Editing a minibinder against a HEPN domain protein

The starting design is a 67-residue minibinder with three helices, modelled against a helical surface of the pEK499-p136 HEPN domain-containing protein from Gammaproteobacteria. Every structure and binding outcome here comes from prediction, not from measurement.

Target sequence: MLDRKIAADLYLDLLVPWETKIKPLDPKGNFDLRAKAFIEFKRTNDLQFKVEKTGADSDLAISGLLACEPKAEQILIVAKGDNSGARSLWRHARNSVAHSHVDKVKIKNKYFIVFSASNKNKKLLYARIQASKLKEFIAAMKSTVKNV

Starting binder sequence: QFVFNANLSDSEDLQLAKDFLQAYLILEGGDPSKVDEKEVKTLADILKKNGDVAIAFQKFLQKKRSQ

The predicted pose of the binder on its target:
């Protein structure tokens, strides 16, 4: 069960900014996964990170990941689709929060926040982020959006 | 047992948004009387347009402290 404080933070840090500031932005020119804070987050947290082209590709990748024990503690797999990878990450993370598909799990004495999003029976996002790194992850996501 | 409604009236959306922002201020150690009414209106509009969010907020507010 997700902590009340973490749920509220996700509503205000992901859902509200998406609806008010990020979704209205022109999809071209305002989103970039090459933002320094996002690159640094991936590197310093050993994030298993993959942007898949389609929902079918992401569904296969996520299902394969979940069928075994991945070595990486922190994971982010997201379907790009017709958007930039950054815009799709924001949209799918917002949907995870809005649909209450965010869970807290314990693995070997560490707590992780798990985001899941699906559409038309295809898995579009799987993110597993150490709970102590959640604020840094959100800041990294915010860094991928320009002109807000 | 609680019944959650995706389609709230405008006044119910405003109250739900205000209740959430007050709860958040309390969680942050802040003053719930300092809720920004512009933020309430913004959040109420989101709840009106997004039934999934409205249900999620109702569930959030029904929870007391985690056991």

From the binder's first helix, F20 and Y24 rest around target A8 and L12, while L27 and E28 reach target R4 and K5. The second helix sets I46 against target V16, E19 and T20. The third spans the site, from D52 beside target R94 and H99 to F60 and K63 beside target R4.

Each candidate is made from the parent, meaning the best design so far, and is compared with it.

1. Problem: Binder F20, in the first helix, lies against target A8, Y11 and L12, and binder F57, in the third, also meets Y11. How does F20M/F57I affect the predicted favourability of binding? Solution: It goes down sharply, and the parent stays. The candidate cannot be placed on the target with confidence. Losing two aromatic rings around target Y11 probably undermines the hydrophobic centre of the interface, though neither edit can be blamed alone.

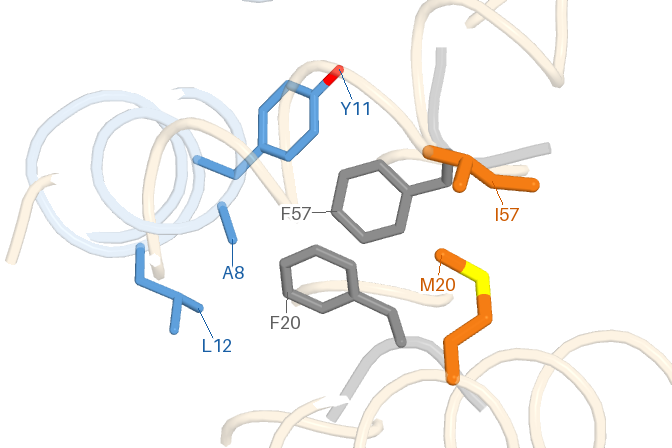
F20M/F57I laid onto the parent's pose, with old side chains in gray, new ones in orange, and target A8, Y11 and L12 in blue. The close-ups each come from a single predicted structure, whose polar contacts are dashed; only those that persist from model to model count as bonds in the text.

2. Problem: In the binder's third helix, K63 has a backbone hydrogen bond with target R4, which binder K64 only grazes. Does K63D/K64F hurt or help predicted binding? Solution: It helps, and this candidate becomes the parent. D63 forms a salt bridge with R4 and F64 settles against it, although binder F60 loses its hydrogen bond to R4 and its contact with target Y11. An acid and a ring plausibly suit an arginine better than two positive lysines do.

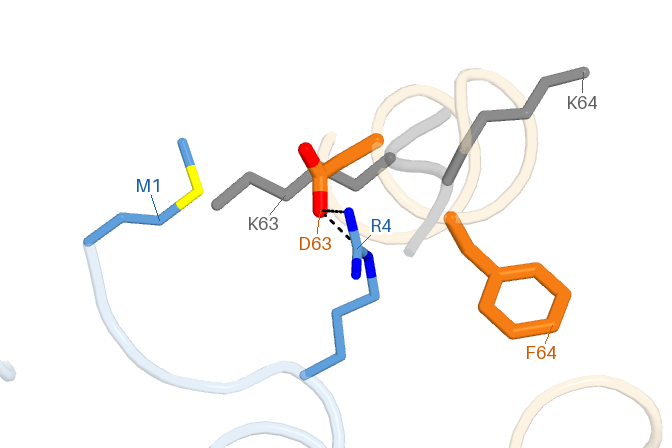
K63D/K64F beside target M1 and R4.

3. Problem: Binder L21, in the first helix, just brushes target L12. What is the expected effect of L21V on binding? Solution: Neutral: predicted binding is about the same, and L21 stays. V21 makes no consistent target contact. Elsewhere, binder N50 gains a hydrogen bond to target E19 and binder F60 regains target Y11, without evident benefit. Position 21 seems peripheral enough to tolerate a smaller side chain.

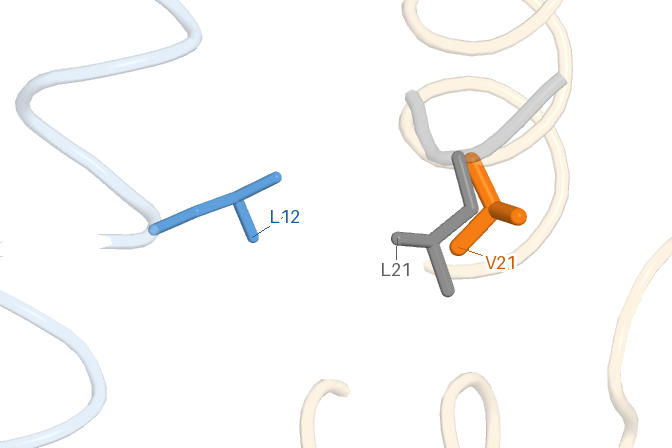
L21V near target L12.

4. Problem: Binder Q67, in the terminal loop, leans on target R4. Does predicted binding get worse or better with Q67E? Solution: Most likely neither, so the parent is kept. E67 holds the contact and adds a salt bridge to R4, while binder D63 gains a backbone hydrogen bond there. With D63 already pairing with that charge, a second acid may have little to add.

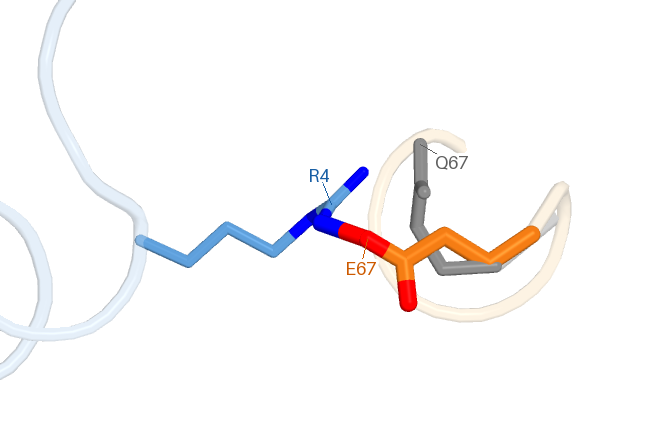
Q67E beside target R4.

5. Problem: Binder D52, in the third helix, forms a salt bridge with target R94 and both touches and hydrogen bonds to target H99. How does D52N affect the computed favourability of binding? Solution: It goes down, and D52 stays. N52 gives up those contacts and hydrogen bonds to target E19 instead. Asparagine is nearly the same size as aspartate but neutral, which suggests that the negative charge matters here.

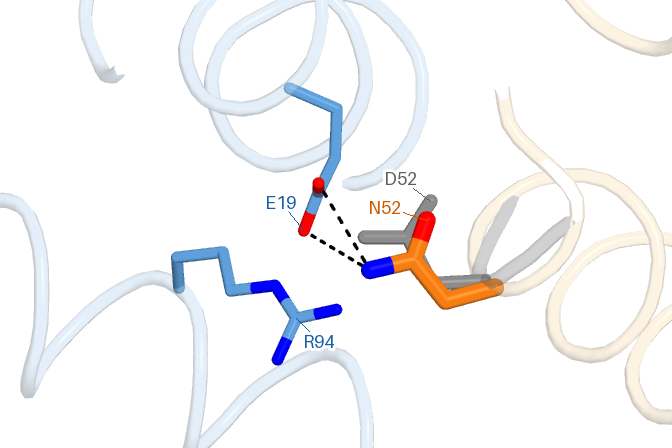
D52N with target E19 and R94, the parent laid onto the candidate's pose.

6. Problem: Binder L43, in the second helix, makes only glancing contact with target V16. Does L43I hurt or help modelled binding? Solution: It helps, and I43 is carried forward. It lightly touches target L12 and V16, while binder N50 gains a hydrogen bond to target E19 and binder F60 meets target Y11 again. The branched side chain may adjust how the helices sit, but those same two gains accompanied L21V without benefit, so the contacts do not fully explain the result.

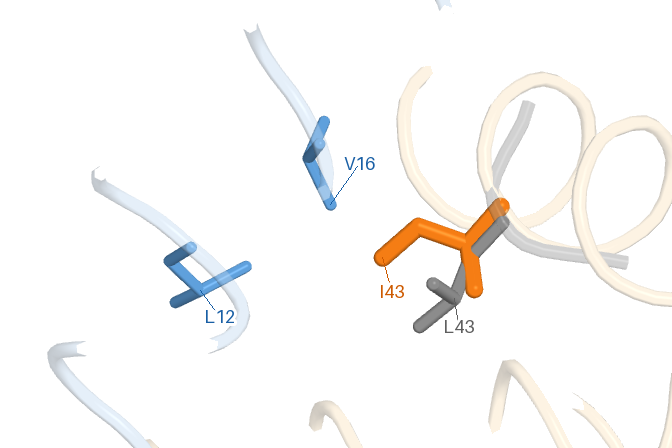
L43I near target L12 and V16.

7. Problem: Binder V53, in the third helix, rests on target L15. Characterise the predicted effect of V53E. Solution: Strongly unfavourable: modelled binding suffers, and V53 stays. E53 still meets L15, reaches target A98 and forms a salt bridge with target R94, but it lies near the negative target E19. Binder D52 loses its own bridge to R94, and binder A56 leaves target Y11. The new acid probably both repels E19 and competes with D52.

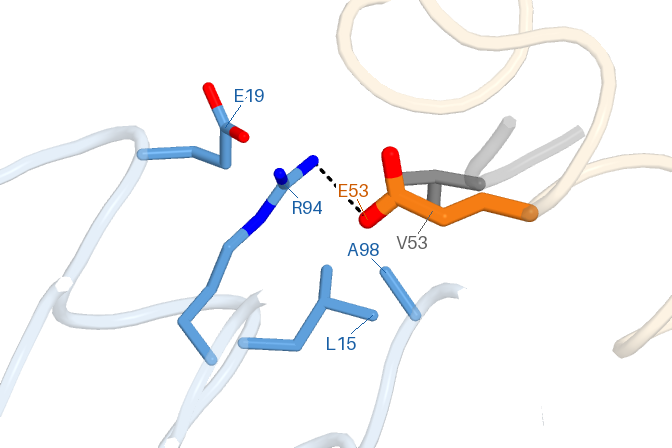
V53E among target L15, E19, R94 and A98.

8. Problem: Binder Y24, in the first helix, covers target A8 and L12 and hydrogen bonds to target D9. Is binding expected to get worse or better with Y24Q? Solution: Worse, most likely, so Y24 is retained. Q24 still touches A8 and L12 but lacks the hydrogen bond, and binder E28 no longer packs against target K5. Tyrosine appears to do two jobs, offering a broad ring and a hydroxyl that reaches D9.

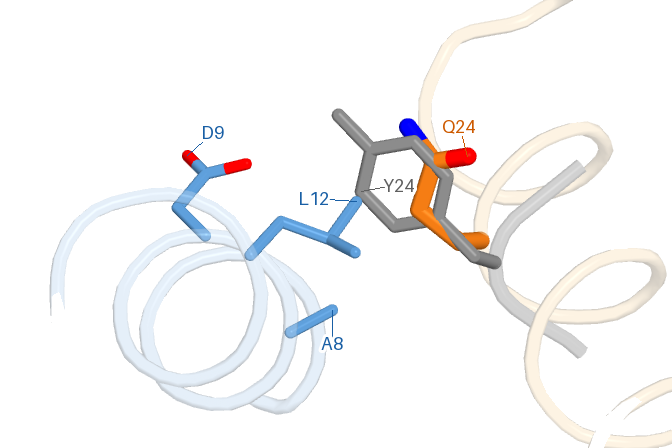
Y24Q with target A8, D9 and L12.

9. Problem: Binder D52 pairs with target R94 and hydrogen bonds to target H99. What does D52Y do to the predicted favourability of binding? Solution: It goes down, and the parent stands. Y52 lies against target A98 and H99 and hydrogen bonds to R94, but cannot form a salt bridge. Binder Y24 gains packing with target D9, while binder N50 loses target E19 and binder A56 and F60 lose target Y11. Extra bulk seems a poor substitute for charge.

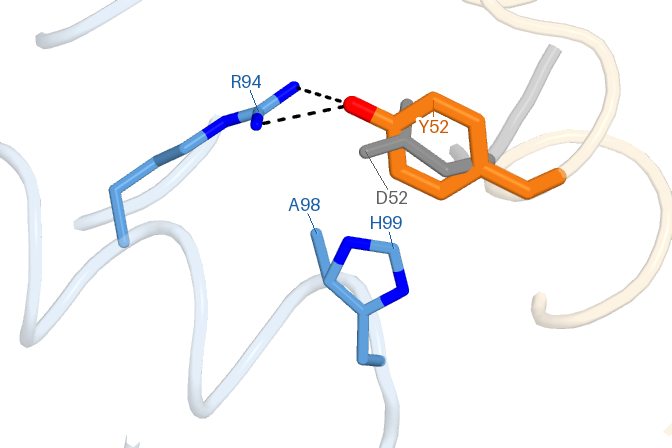
D52Y beside target R94, A98 and H99.

10. Problem: In the binder's first helix, K18 has no lasting target contact, while F20 nestles among target A8, Y11 and L12. Say whether K18R/F20K hurts or helps predicted binding. Solution: It hurts badly, and neither edit is kept. No reliable bound arrangement emerges. Putting a charged lysine into a hydrophobic patch is the likelier cause, since K18R is a conservative change away from the contacts, but the pair does not separate their effects.

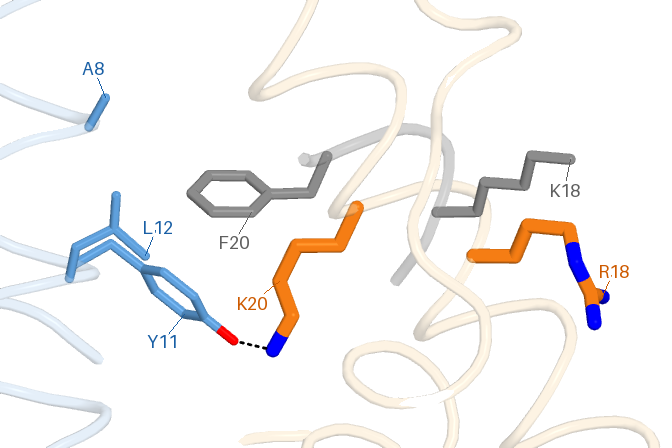
K18R/F20K with target A8, Y11 and L12.

11. Problem: In the parent that now carries I43, binder Q67 touches target R4 and hydrogen bonds to it. What is the computed effect of Q67E in this setting? Solution: Neutral: predicted binding is essentially unaltered, and Q67 stays. E67 remains against R4 and trades the hydrogen bond for a salt bridge. At a chain end that is probably mobile and exposed, the two interactions may be worth much the same.

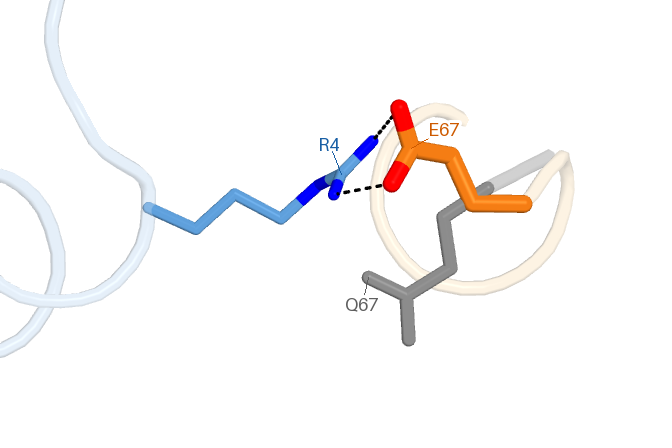
Q67E next to target R4.

12. Problem: Binder D63 holds a salt bridge with target R4. Does modelled binding get worse or better with D63M? Solution: Worse, most likely, and D63 stays. M63 hardly reaches R4, and binder A56 loses contact with target Y11. Because only position 63 changes, this suggests that the charge pair is useful in its own right.

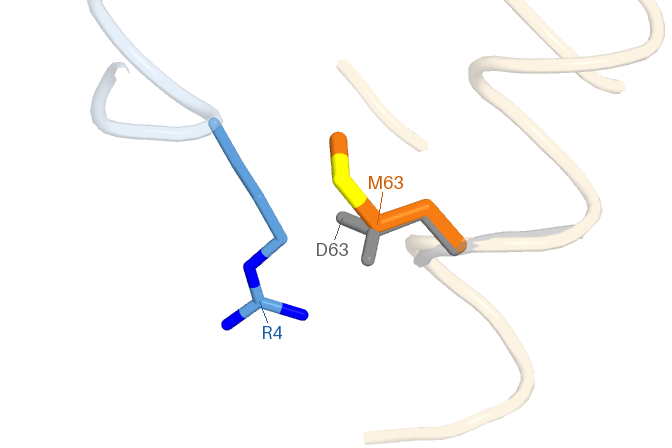
D63M beside target R4.

13. Problem: Binder T42, in the second helix, skims target T20, and binder D52 engages target R94 and H99. How is the predicted favourability of binding affected by T42S/D52Q? Solution: It goes down steeply, and both edits are dropped. S42 has no stable target contact, Q52 makes only a hydrogen bond to R94, and binder E28 loses its packing with target K5. Loss of the acid fits the other results at position 52, though T42S may share the blame.

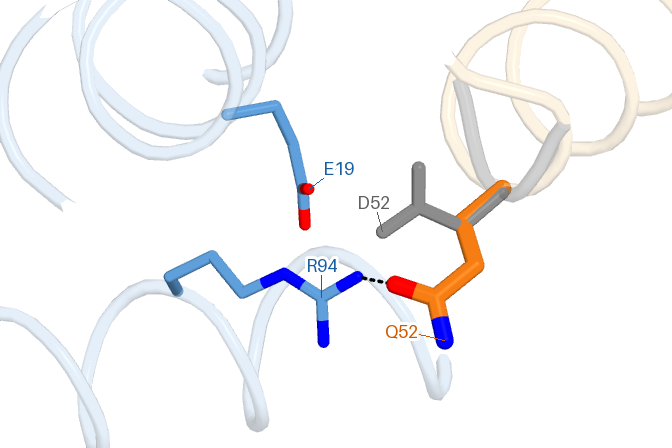
D52Q with target E19 and R94, the parent laid onto the candidate's pose.

14. Problem: Binder D63 offers its negative charge to target R4. Does D63L hurt or help computed binding? Solution: It hurts greatly, so the parent is unchanged. L63 only grazes R4, and the salt bridge is gone. As with methionine, a hydrophobic side chain apparently cannot replace the acid. The contacts do not show why leucine costs more.

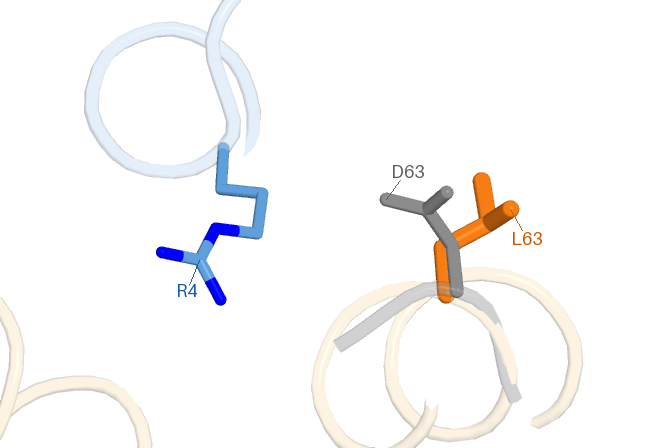
D63L beside target R4.

15. Problem: Binder F64, in the third helix, lies against target R4. Characterise the expected effect of F64M. Solution: Neutral: predicted binding hardly changes, and F64 stays. M64 also rests on R4, and binder Y24 gains packing with target D9. The position seems to need a nonpolar surface beside the arginine, but not necessarily a ring.

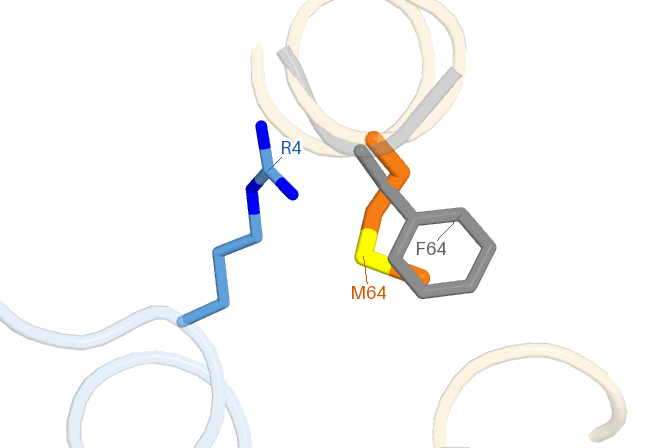
F64M beside target R4.

16. Problem: Binder E28, in the first helix, touches target K5 and forms a salt bridge with it, but also sits near the like charge of target D9. Is predicted binding worse or better with E28N? Solution: Most likely neither, and E28 is retained. N28 hydrogen bonds to K5, while binder Y24 loses its hydrogen bond to D9 and binder L27 loses contact with K5. Relief from repulsion may offset the lost attractions.

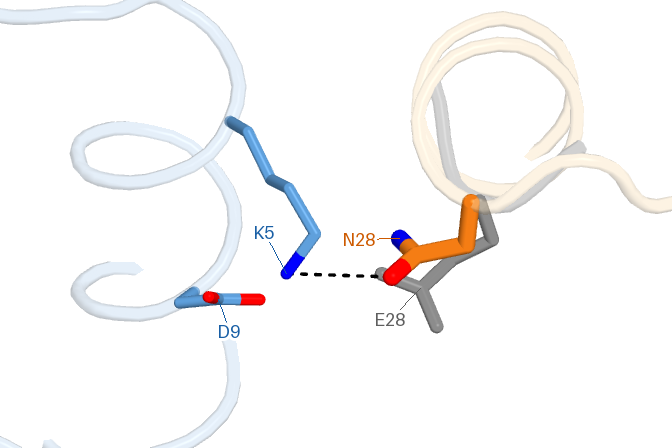
E28N near target K5 and D9.

17. Problem: Binder I43 lightly touches target L12 and V16, and binder F64 rests on target R4. How does I43V/F64D affect the modelled favourability of binding? Solution: It goes down a long way, and the parent stays. V43 makes no regular target contact. D64 touches R4 and forms a salt bridge, and binder F60 gains a backbone hydrogen bond there. However, binder D63 loses its bridge to R4, binder Q67 its packing with R4, and binder E28 its packing with target K5. The neighbouring acids may compete for one arginine, although the smaller residue at 43 could also contribute.

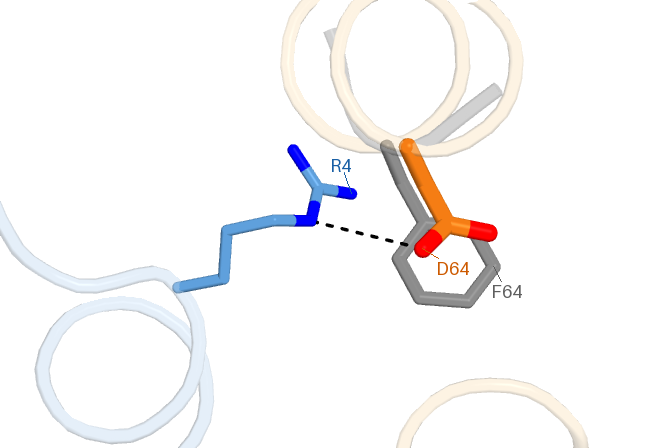
F64D beside target R4.

18. Problem: Binder F60, in the third helix, sits against target R4, A7, A8 and Y11. Does F60W hurt or help predicted binding? Solution: It helps, and W60 is kept. It retains R4, A8 and Y11, though not A7, and hydrogen bonds to the backbone of R4. Binder Y24 and D63 gain packing with target K5 and R4 respectively, while binder A56 leaves Y11. Tryptophan probably suits the site because it preserves aromatic packing and adds a ring NH that can donate a hydrogen bond.

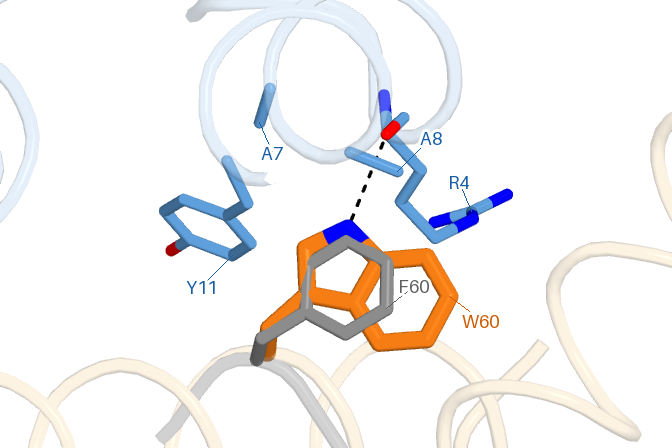
F60W among target R4, A7, A8 and Y11.

The best design in the series carries L43I/F60W/K63D/K64F. It is predicted to bind far better than the start, and its interface is modelled with confidence.

Final binder sequence: QFVFNANLSDSEDLQLAKDFLQAYLILEGGDPSKVDEKEVKTIADILKKNGDVAIAFQKWLQDFRSQ

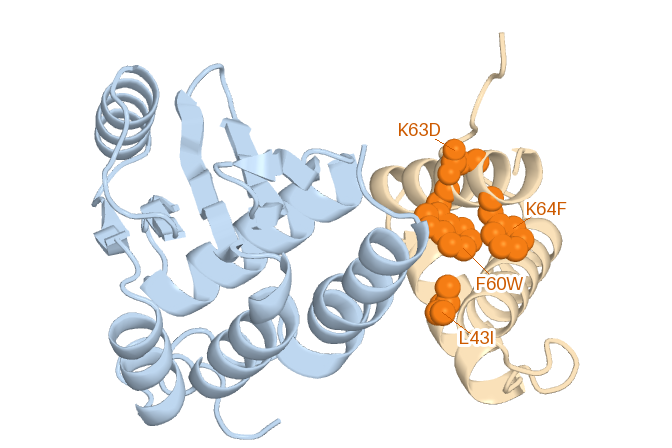
The final complex, with the target in pale blue, the binder in pale orange and the side chains that differ from the start as orange spheres.

What does this target want from a binder? The predictions favour an aromatic centre over target A8, Y11 and L12, built from binder F20, Y24, F57 and W60. Tyrosine at 24 and tryptophan at 60 each combine packing with a hydrogen bond, while the case for F20 and F57 rests on paired edits. Nearby, the models favour a small nonpolar residue such as binder V53 on target L15, and isoleucine over leucine at binder position 43.

At each end of this patch, the predictions favour an aspartate facing an arginine: binder D52 with target R94 and H99, and binder D63 with target R4, accompanied by phenylalanine or methionine at binder position 64. Binder positions 21, 28 and 67 tolerate the edits tried. The models argue against neutralising either aspartate, stripping out the central rings, or putting charge at binder position 53 and probably 20. An extra salt bridge is no guarantee of better predicted binding, especially when it takes an arginine away from an existing partner.